Fitting a minibinder to a DUF465 helical surface

How could a binder cover an oily patch while also satisfying the charges around it? That was the problem posed by a DUF465 domain-containing protein from an unclassified Aureimonas, where alanines, methionines and a phenylalanine lay among acidic and basic side chains.

The target, possibly one domain of the full protein: MADQEQASLRLQAARLRQEHTDFDAAIDAMERMGCDRLQIQRMKKKKLAVKDRLQDVEDQIIPDISA

The starting 94-residue minibinder: GDEEEEELSDSEEEFEFLLRALVAFVNIAASAYEEAVEEGEDTEEAREELFSEVRRIIEFFKGEAEKAGIDSEEFEERAREIARQKLEEAFEEQ

Folding the sequences together gives this model.
Amino acid sequence: MADQEQASLRLQAARLRQEHTDFDAAIDAMERMGCDRLQIQRMKKKKLAVKDRLQDVEDQIIPDISA
Amino acid sequence: GDEEEEELSDSEEEFEFLLRALVAFVNIAASAYEEAVEEGEDTEEAREELFSEVRRIIEFFKGEAEKAGIDSEEFEERAREIARQKLEEAFEEQ
């Protein structure tokens, strides 16, 4: 049971890491295209929210000691 | 020395940049869809919202391609193909 919960948490973390990377790419593109500063700031806030969720999930992951 | 060939290379780089940027936005939309379904939203309604958002993303970047002098029909064709694949992946995880 705990191993299944840990696997789920690791999958969630992987998804959040990917989402954080996607926000990075989106924000970089918006900055290069000269998009509106308020729209860029809104995207940065969303990226921070993803980072906070990622850290929360990572705090629940036990280092690989299942062996 | 003026390098007109680098302008074509710059156009290819801009094509790739716009395409990668589009992919980032599509991935974000797909992630929002997956989260909505996991939180119990109606799957059909969530899929309709995802399709609508992806369509808006493609239209936006097609416009940016036109402004950059890029073949916007080629860009849209590539964008639609990639978006379709990403949506299929998101739907299969359901």

The binder's first helix supplied most of the starting interface, with help from its second and third. Every structure here was computed, and every verdict on binding came from a prediction rather than a measurement.

1. Ala21Ile with Asn27Lys was predicted to be strongly unfavorable for binding. In the binder's first helix, Ala21 had grazed target Ala29, and Asn27 had hydrogen-bonded to target Asp22. The variant could not be placed reliably on the target. Crowding or loss of that bond may have been responsible, and the starting design remained the running best.

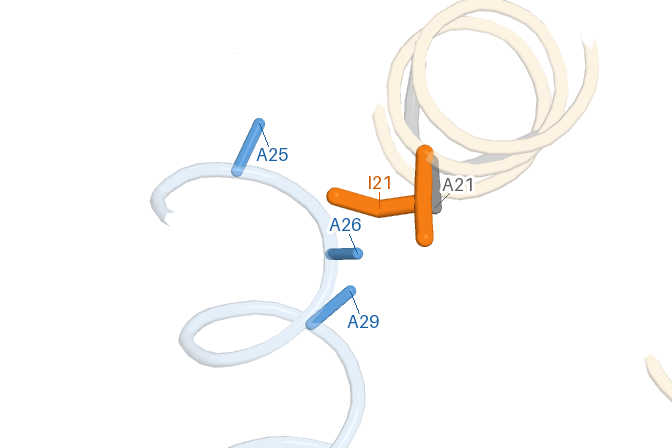
Ala21Ile is laid onto the earlier pose near target Ala25, Ala26 and Ala29, with the old side chain gray, the new one orange and target residues blue. Each close-up shows one of several predicted models, with close polar atoms joined by dashes; the text counts only contacts that most of the models share.

2. With Phe25Tyr and Glu93Asp introduced, predicted affinity fell. The binder sat differently, its first-helix ring meeting target Ala25 and Ala26 instead of Ala26 and Met30, and the shortened third-helix acid lost its salt bridge to target Arg15. Either a hydroxyl in oily surroundings or the reduced reach could have hurt.

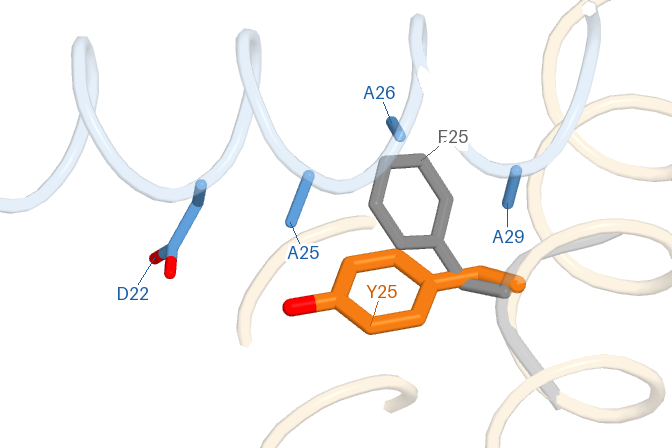
Phe25Tyr appears near target Asp22, Ala25, Ala26 and Ala29, with the old binder laid onto the new pose.

3. After Ser31Asn and Glu35Gln, the binder showed about the same modelled affinity as the running best. Its Ser31 had rested against target Glu19, and its Glu35 had paired with target Arg53. Both new amides only brushed Glu19, suggesting that the salt bridge had been dispensable. Neither edit was kept.

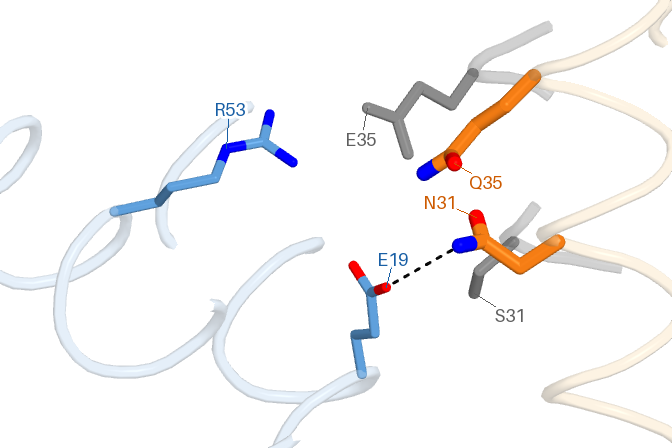
Ser31Asn and Glu35Gln are shown with target Glu19 and Arg53.

4. For Glu3Phe with Glu64Ser, the affinity prediction pointed up. Binder position 3, in a loop, made no lasting contact either way, while second-helix position 64 eased away from target Met33. Binder Leu18 now met that methionine, although binder Arg20 approached the like-charged target Arg32 and binder Ala24 left target Asp22. Removing an acid beside an oily residue may have helped, but neither edit was tested alone. Both entered the running best.

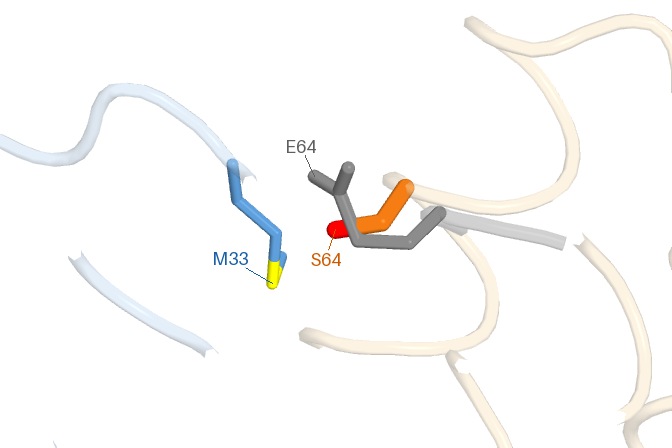
Glu64Ser is shown beside target Met33.

5. Phe25Met with Ile28Tyr was computed to be highly unfavorable for binding. In the running best, Phe25 lay against target Ala26, Met30 and Met43, and binder Ile28 against target Asp22 and Phe23. No dependable arrangement emerged for the variant, perhaps because a flexible chain and a bulky phenol fitted this largely nonpolar center poorly.

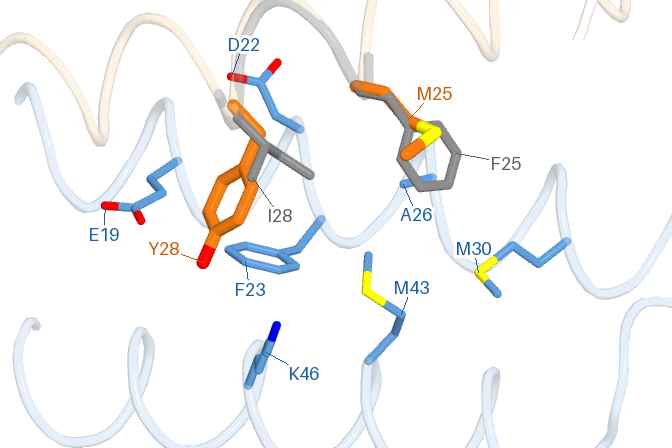
Ile28Tyr and Phe25Met are laid onto the earlier pose among target Glu19, Asp22, Phe23, Ala26, Met30, Met43 and Lys46.

6. With Glu34Arg introduced, predicted affinity rose. The first-helix glutamate had lacked a steady partner, whereas the arginine lay along target Arg15, and binder Arg20 no longer sat close to target Arg32. Arginines can stack despite their like charges, so the added contact may have outweighed the repulsion. The edit was carried forward.

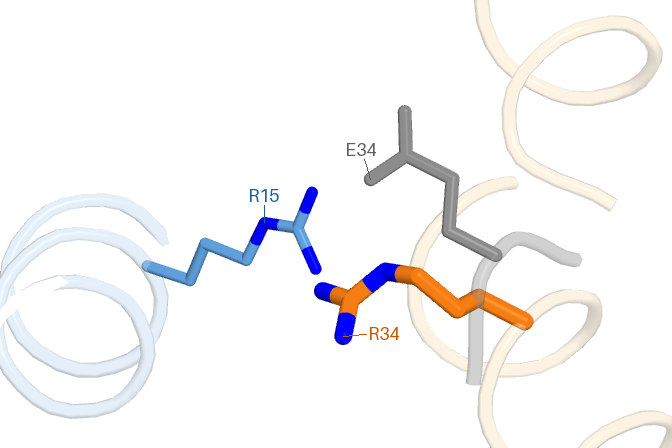
Glu34Arg is shown beside target Arg15.

7. After Glu35Arg and Glu48Arg, the binder showed a predicted gain in affinity over the running best. Its position 35 traded a salt bridge with target Arg53 for one with target Glu19, while leaning against the now like-charged Arg53. Second-helix position 48 stayed out of contact. The new pairing offered a plausible explanation, though the edits were not separated. Both were kept.

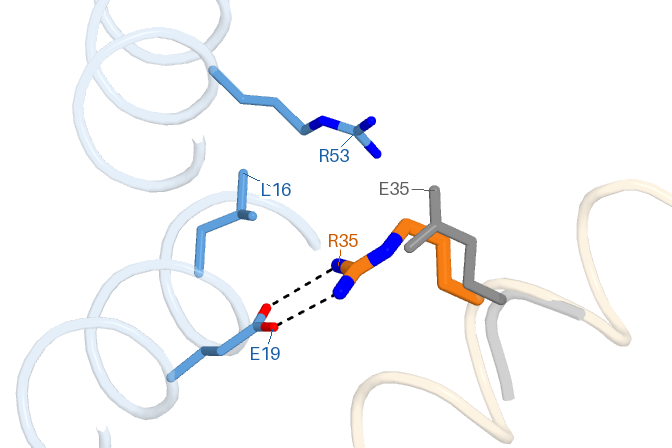
Glu35Arg is shown with target Leu16, Glu19 and Arg53.

8. For Asp2Arg, the affinity prediction was essentially flat. Neither side chain at this binder loop position engaged the target, which probably explained why reversing the charge mattered so little. The edit was dropped.

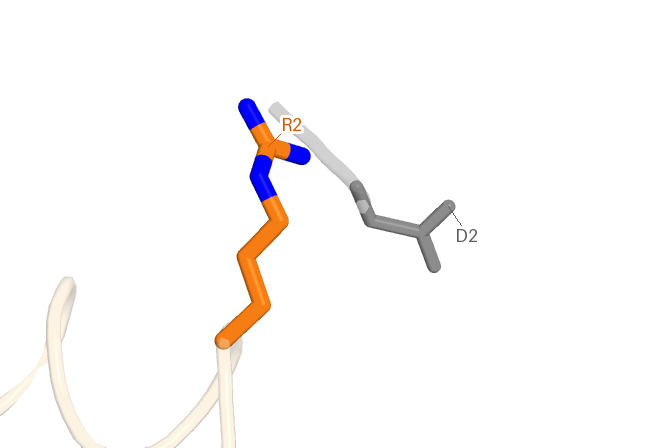
Asp2Arg appears with the old binder laid onto the new pose and no target residue near enough to draw.

9. Phe25Leu with Ala68Ile was predicted to be very unfavorable for binding. The variant had no trustworthy placement. Leucine may have failed to replace the ring against target Ala26, Met30 and Met43, or isoleucine may have disturbed the binder's second helix, where Ala68 had made no steady target contact.

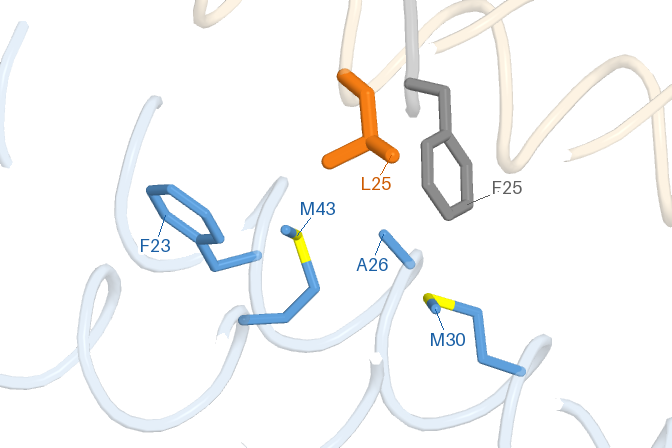
Phe25Leu is shown with target Phe23, Ala26, Met30 and Met43.

10. With Phe17Thr introduced, modelled affinity fell sharply. Phe17, in the binder's first helix, had spread across target Ala29, Arg32 and Met33, and without it the complex became uncertain. A small, polar threonine presumably could not cover that surface, and it also suits helices less well.

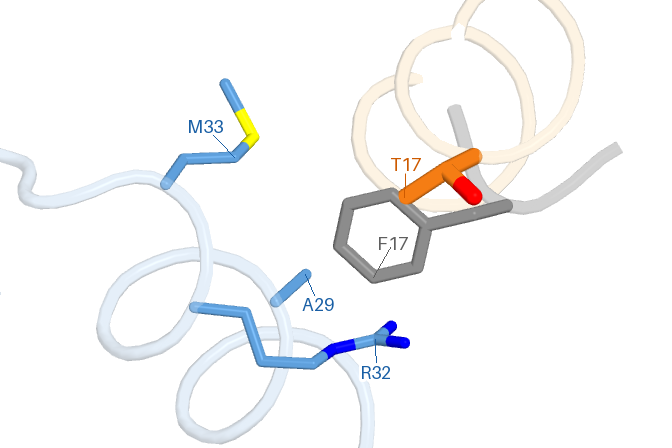
Phe17Thr is shown with target Ala29, Arg32 and Met33.

11. After Phe17Glu, the binder showed a large predicted loss in affinity relative to the running best. The glutamate formed a salt bridge with target Arg32, but the ring's contacts disappeared. Binder Glu14 lost its own bridge to that arginine, and binder Asn27 lost its hydrogen bond to target Asp22. Charge pairing apparently could not replace broad nonpolar contact.

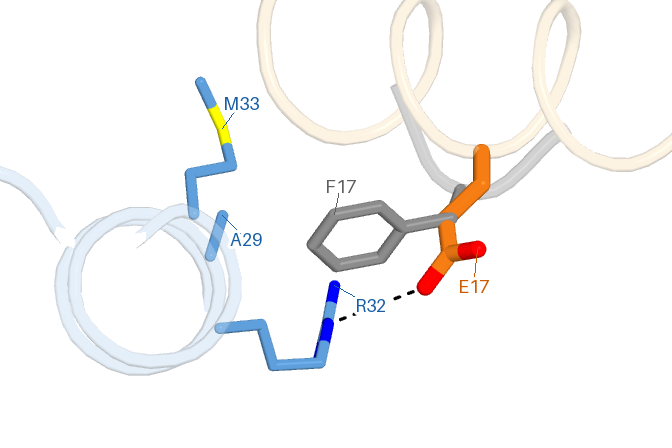
Phe17Glu is shown with target Ala29, Arg32 and Met33.

12. For Phe17Thr with Ala36Asp, the affinity prediction pointed steeply down. Binder Ala36, in the first helix, had had no regular target partner, and the variant could not be positioned with confidence. Since Phe17Thr alone had done similar damage, the aspartate's effect remained unknown.

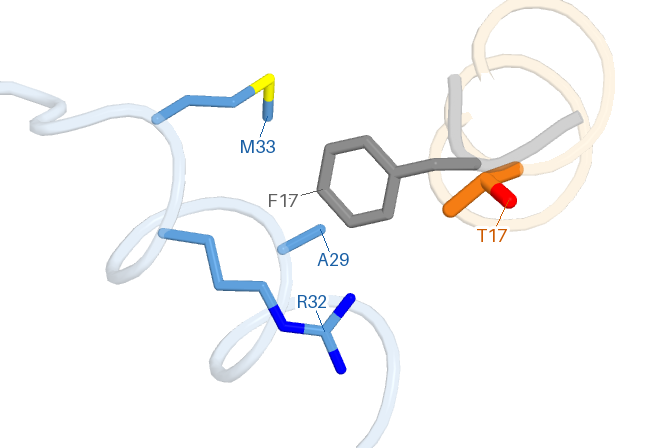
Phe17Thr in this variant is shown near target Ala29, Arg32 and Met33.

13. Asn27Glu with Ser31Gly was computed to be strongly unfavorable for binding. These binder positions had met target Asp22 and Glu19, respectively, and no credible complex emerged afterward. An acid facing Asp22 probably brought repulsion, while glycine may have loosened the helix.

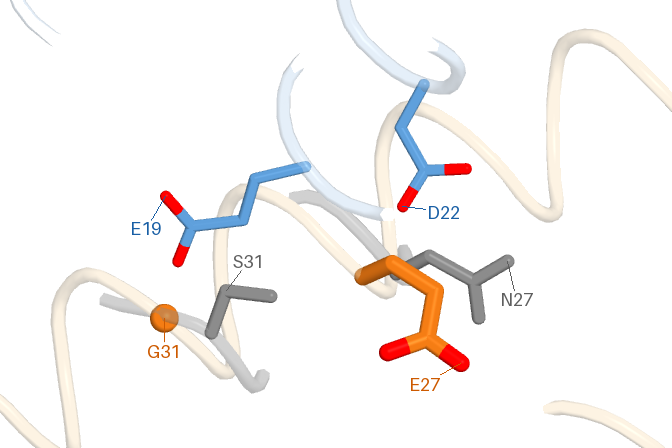
Asn27Glu and Ser31Gly are shown with target Glu19 and Asp22.

14. With Phe17Leu and Phe61Met introduced, predicted affinity dropped steeply. Leucine only skimmed target Ala29, Arg32 and Met33, and second-helix position 61 lost hold of Met33. The binder shifted, gaining contacts that included a hydrogen bond from its Ser31 to target Glu19, but losing its polar links to target Arg32 and Asp22. Hydrophobic character without aromatic shape seemed insufficient.

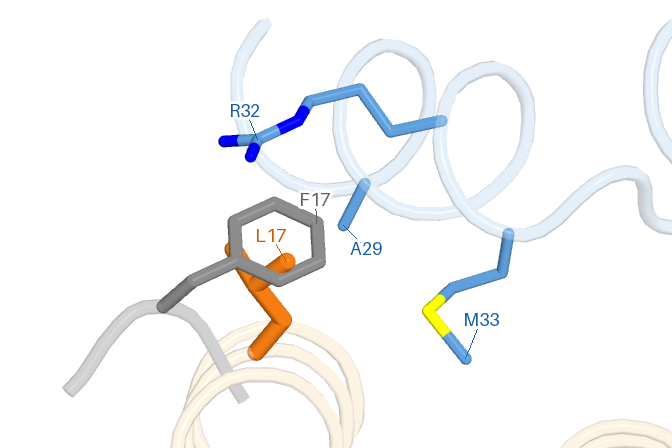
Phe17Leu is shown with target Ala29, Arg32 and Met33.

15. After Ile28Leu and Arg34Ser, the binder showed lower expected affinity than the running best. Leucine preserved the contacts with target Asp22 and Phe23, whereas serine no longer reached target Arg15. That loss fitted the earlier benefit of binder Arg34, although leucine's different branching could also have contributed.

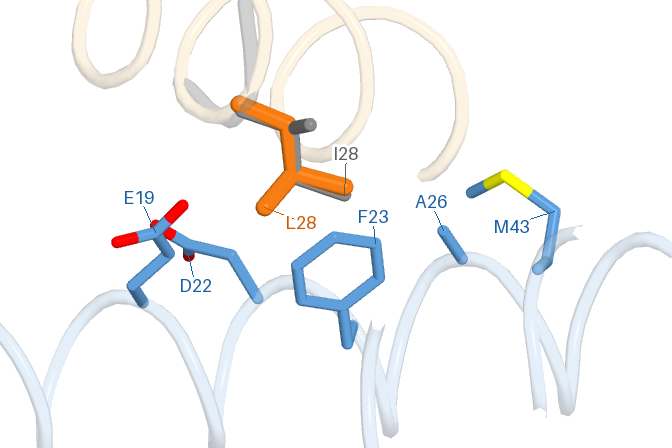
Ile28Leu is shown with target Glu19, Asp22, Phe23, Ala26 and Met43.

16. For Ala24Leu, the affinity prediction went far down. This first-helix position still rested on target Ala25 and Ala26, but binder Asn27 lost both its hydrogen bond and its close fit with target Asp22. The larger side chain probably wedged the helices apart.

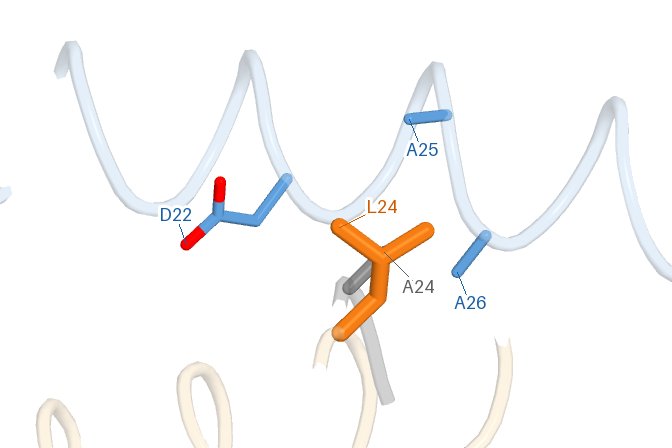
Ala24Leu is shown with target Asp22, Ala25 and Ala26.

17. Glu14Asp with Leu18Thr was predicted to be unfavorable for binding. In the first helix, aspartate lost the salt bridge to target Arg32, and threonine lost contact with target Met33, as did neighboring binder Phe17. Both replacements appeared too short for their partners, and neither was kept.

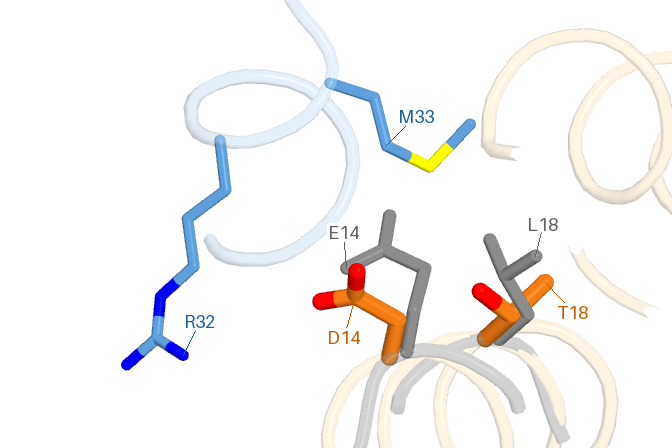
Glu14Asp and Leu18Thr are shown with target Arg32 and Met33.

The best design overall was variant 7, carrying Glu3Phe, Glu34Arg, Glu35Arg, Glu48Arg and Glu64Ser. It was predicted to bind far better than the starting design, with a confidently modelled interface.

Its sequence: GDFEEEELSDSEEEFEFLLRALVAFVNIAASAYRRAVEEGEDTEEARRELFSEVRRIIEFFKGSAEKAGIDSEEFEERAREIARQKLEEAFEEQ

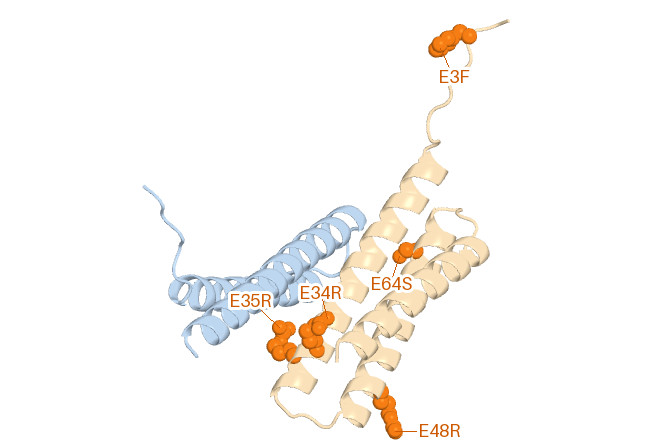
The final complex shows the target in pale blue and the binder in pale orange, with side chains that differ from the start as orange spheres.

The predictions favored a nonpolar core on the binder's first helix. Binder Phe17 covered target Ala29, Arg32 and Met33, and its importance was supported by single edits. Evidence for binder Phe25, against target Ala26, Met30 and Met43, came only from paired edits. Binder Ile28 met target Asp22 and Phe23, while binder Leu18, Phe60 and Phe61 gathered around target Met33. A small Ala24 on the binder appeared to let its Asn27 hydrogen-bond to target Asp22.

At the edges, the predictions favored long charged side chains. Binder Glu14, Arg35 and Glu38 paired with target Arg32, Glu19 and Arg15, respectively, and binder Arg34 also lay along target Arg15. They argued against replacing the binder's central aromatic rings, adding bulk at its position 24, putting a charge at position 27, or shortening the side chains that reached the target's rim.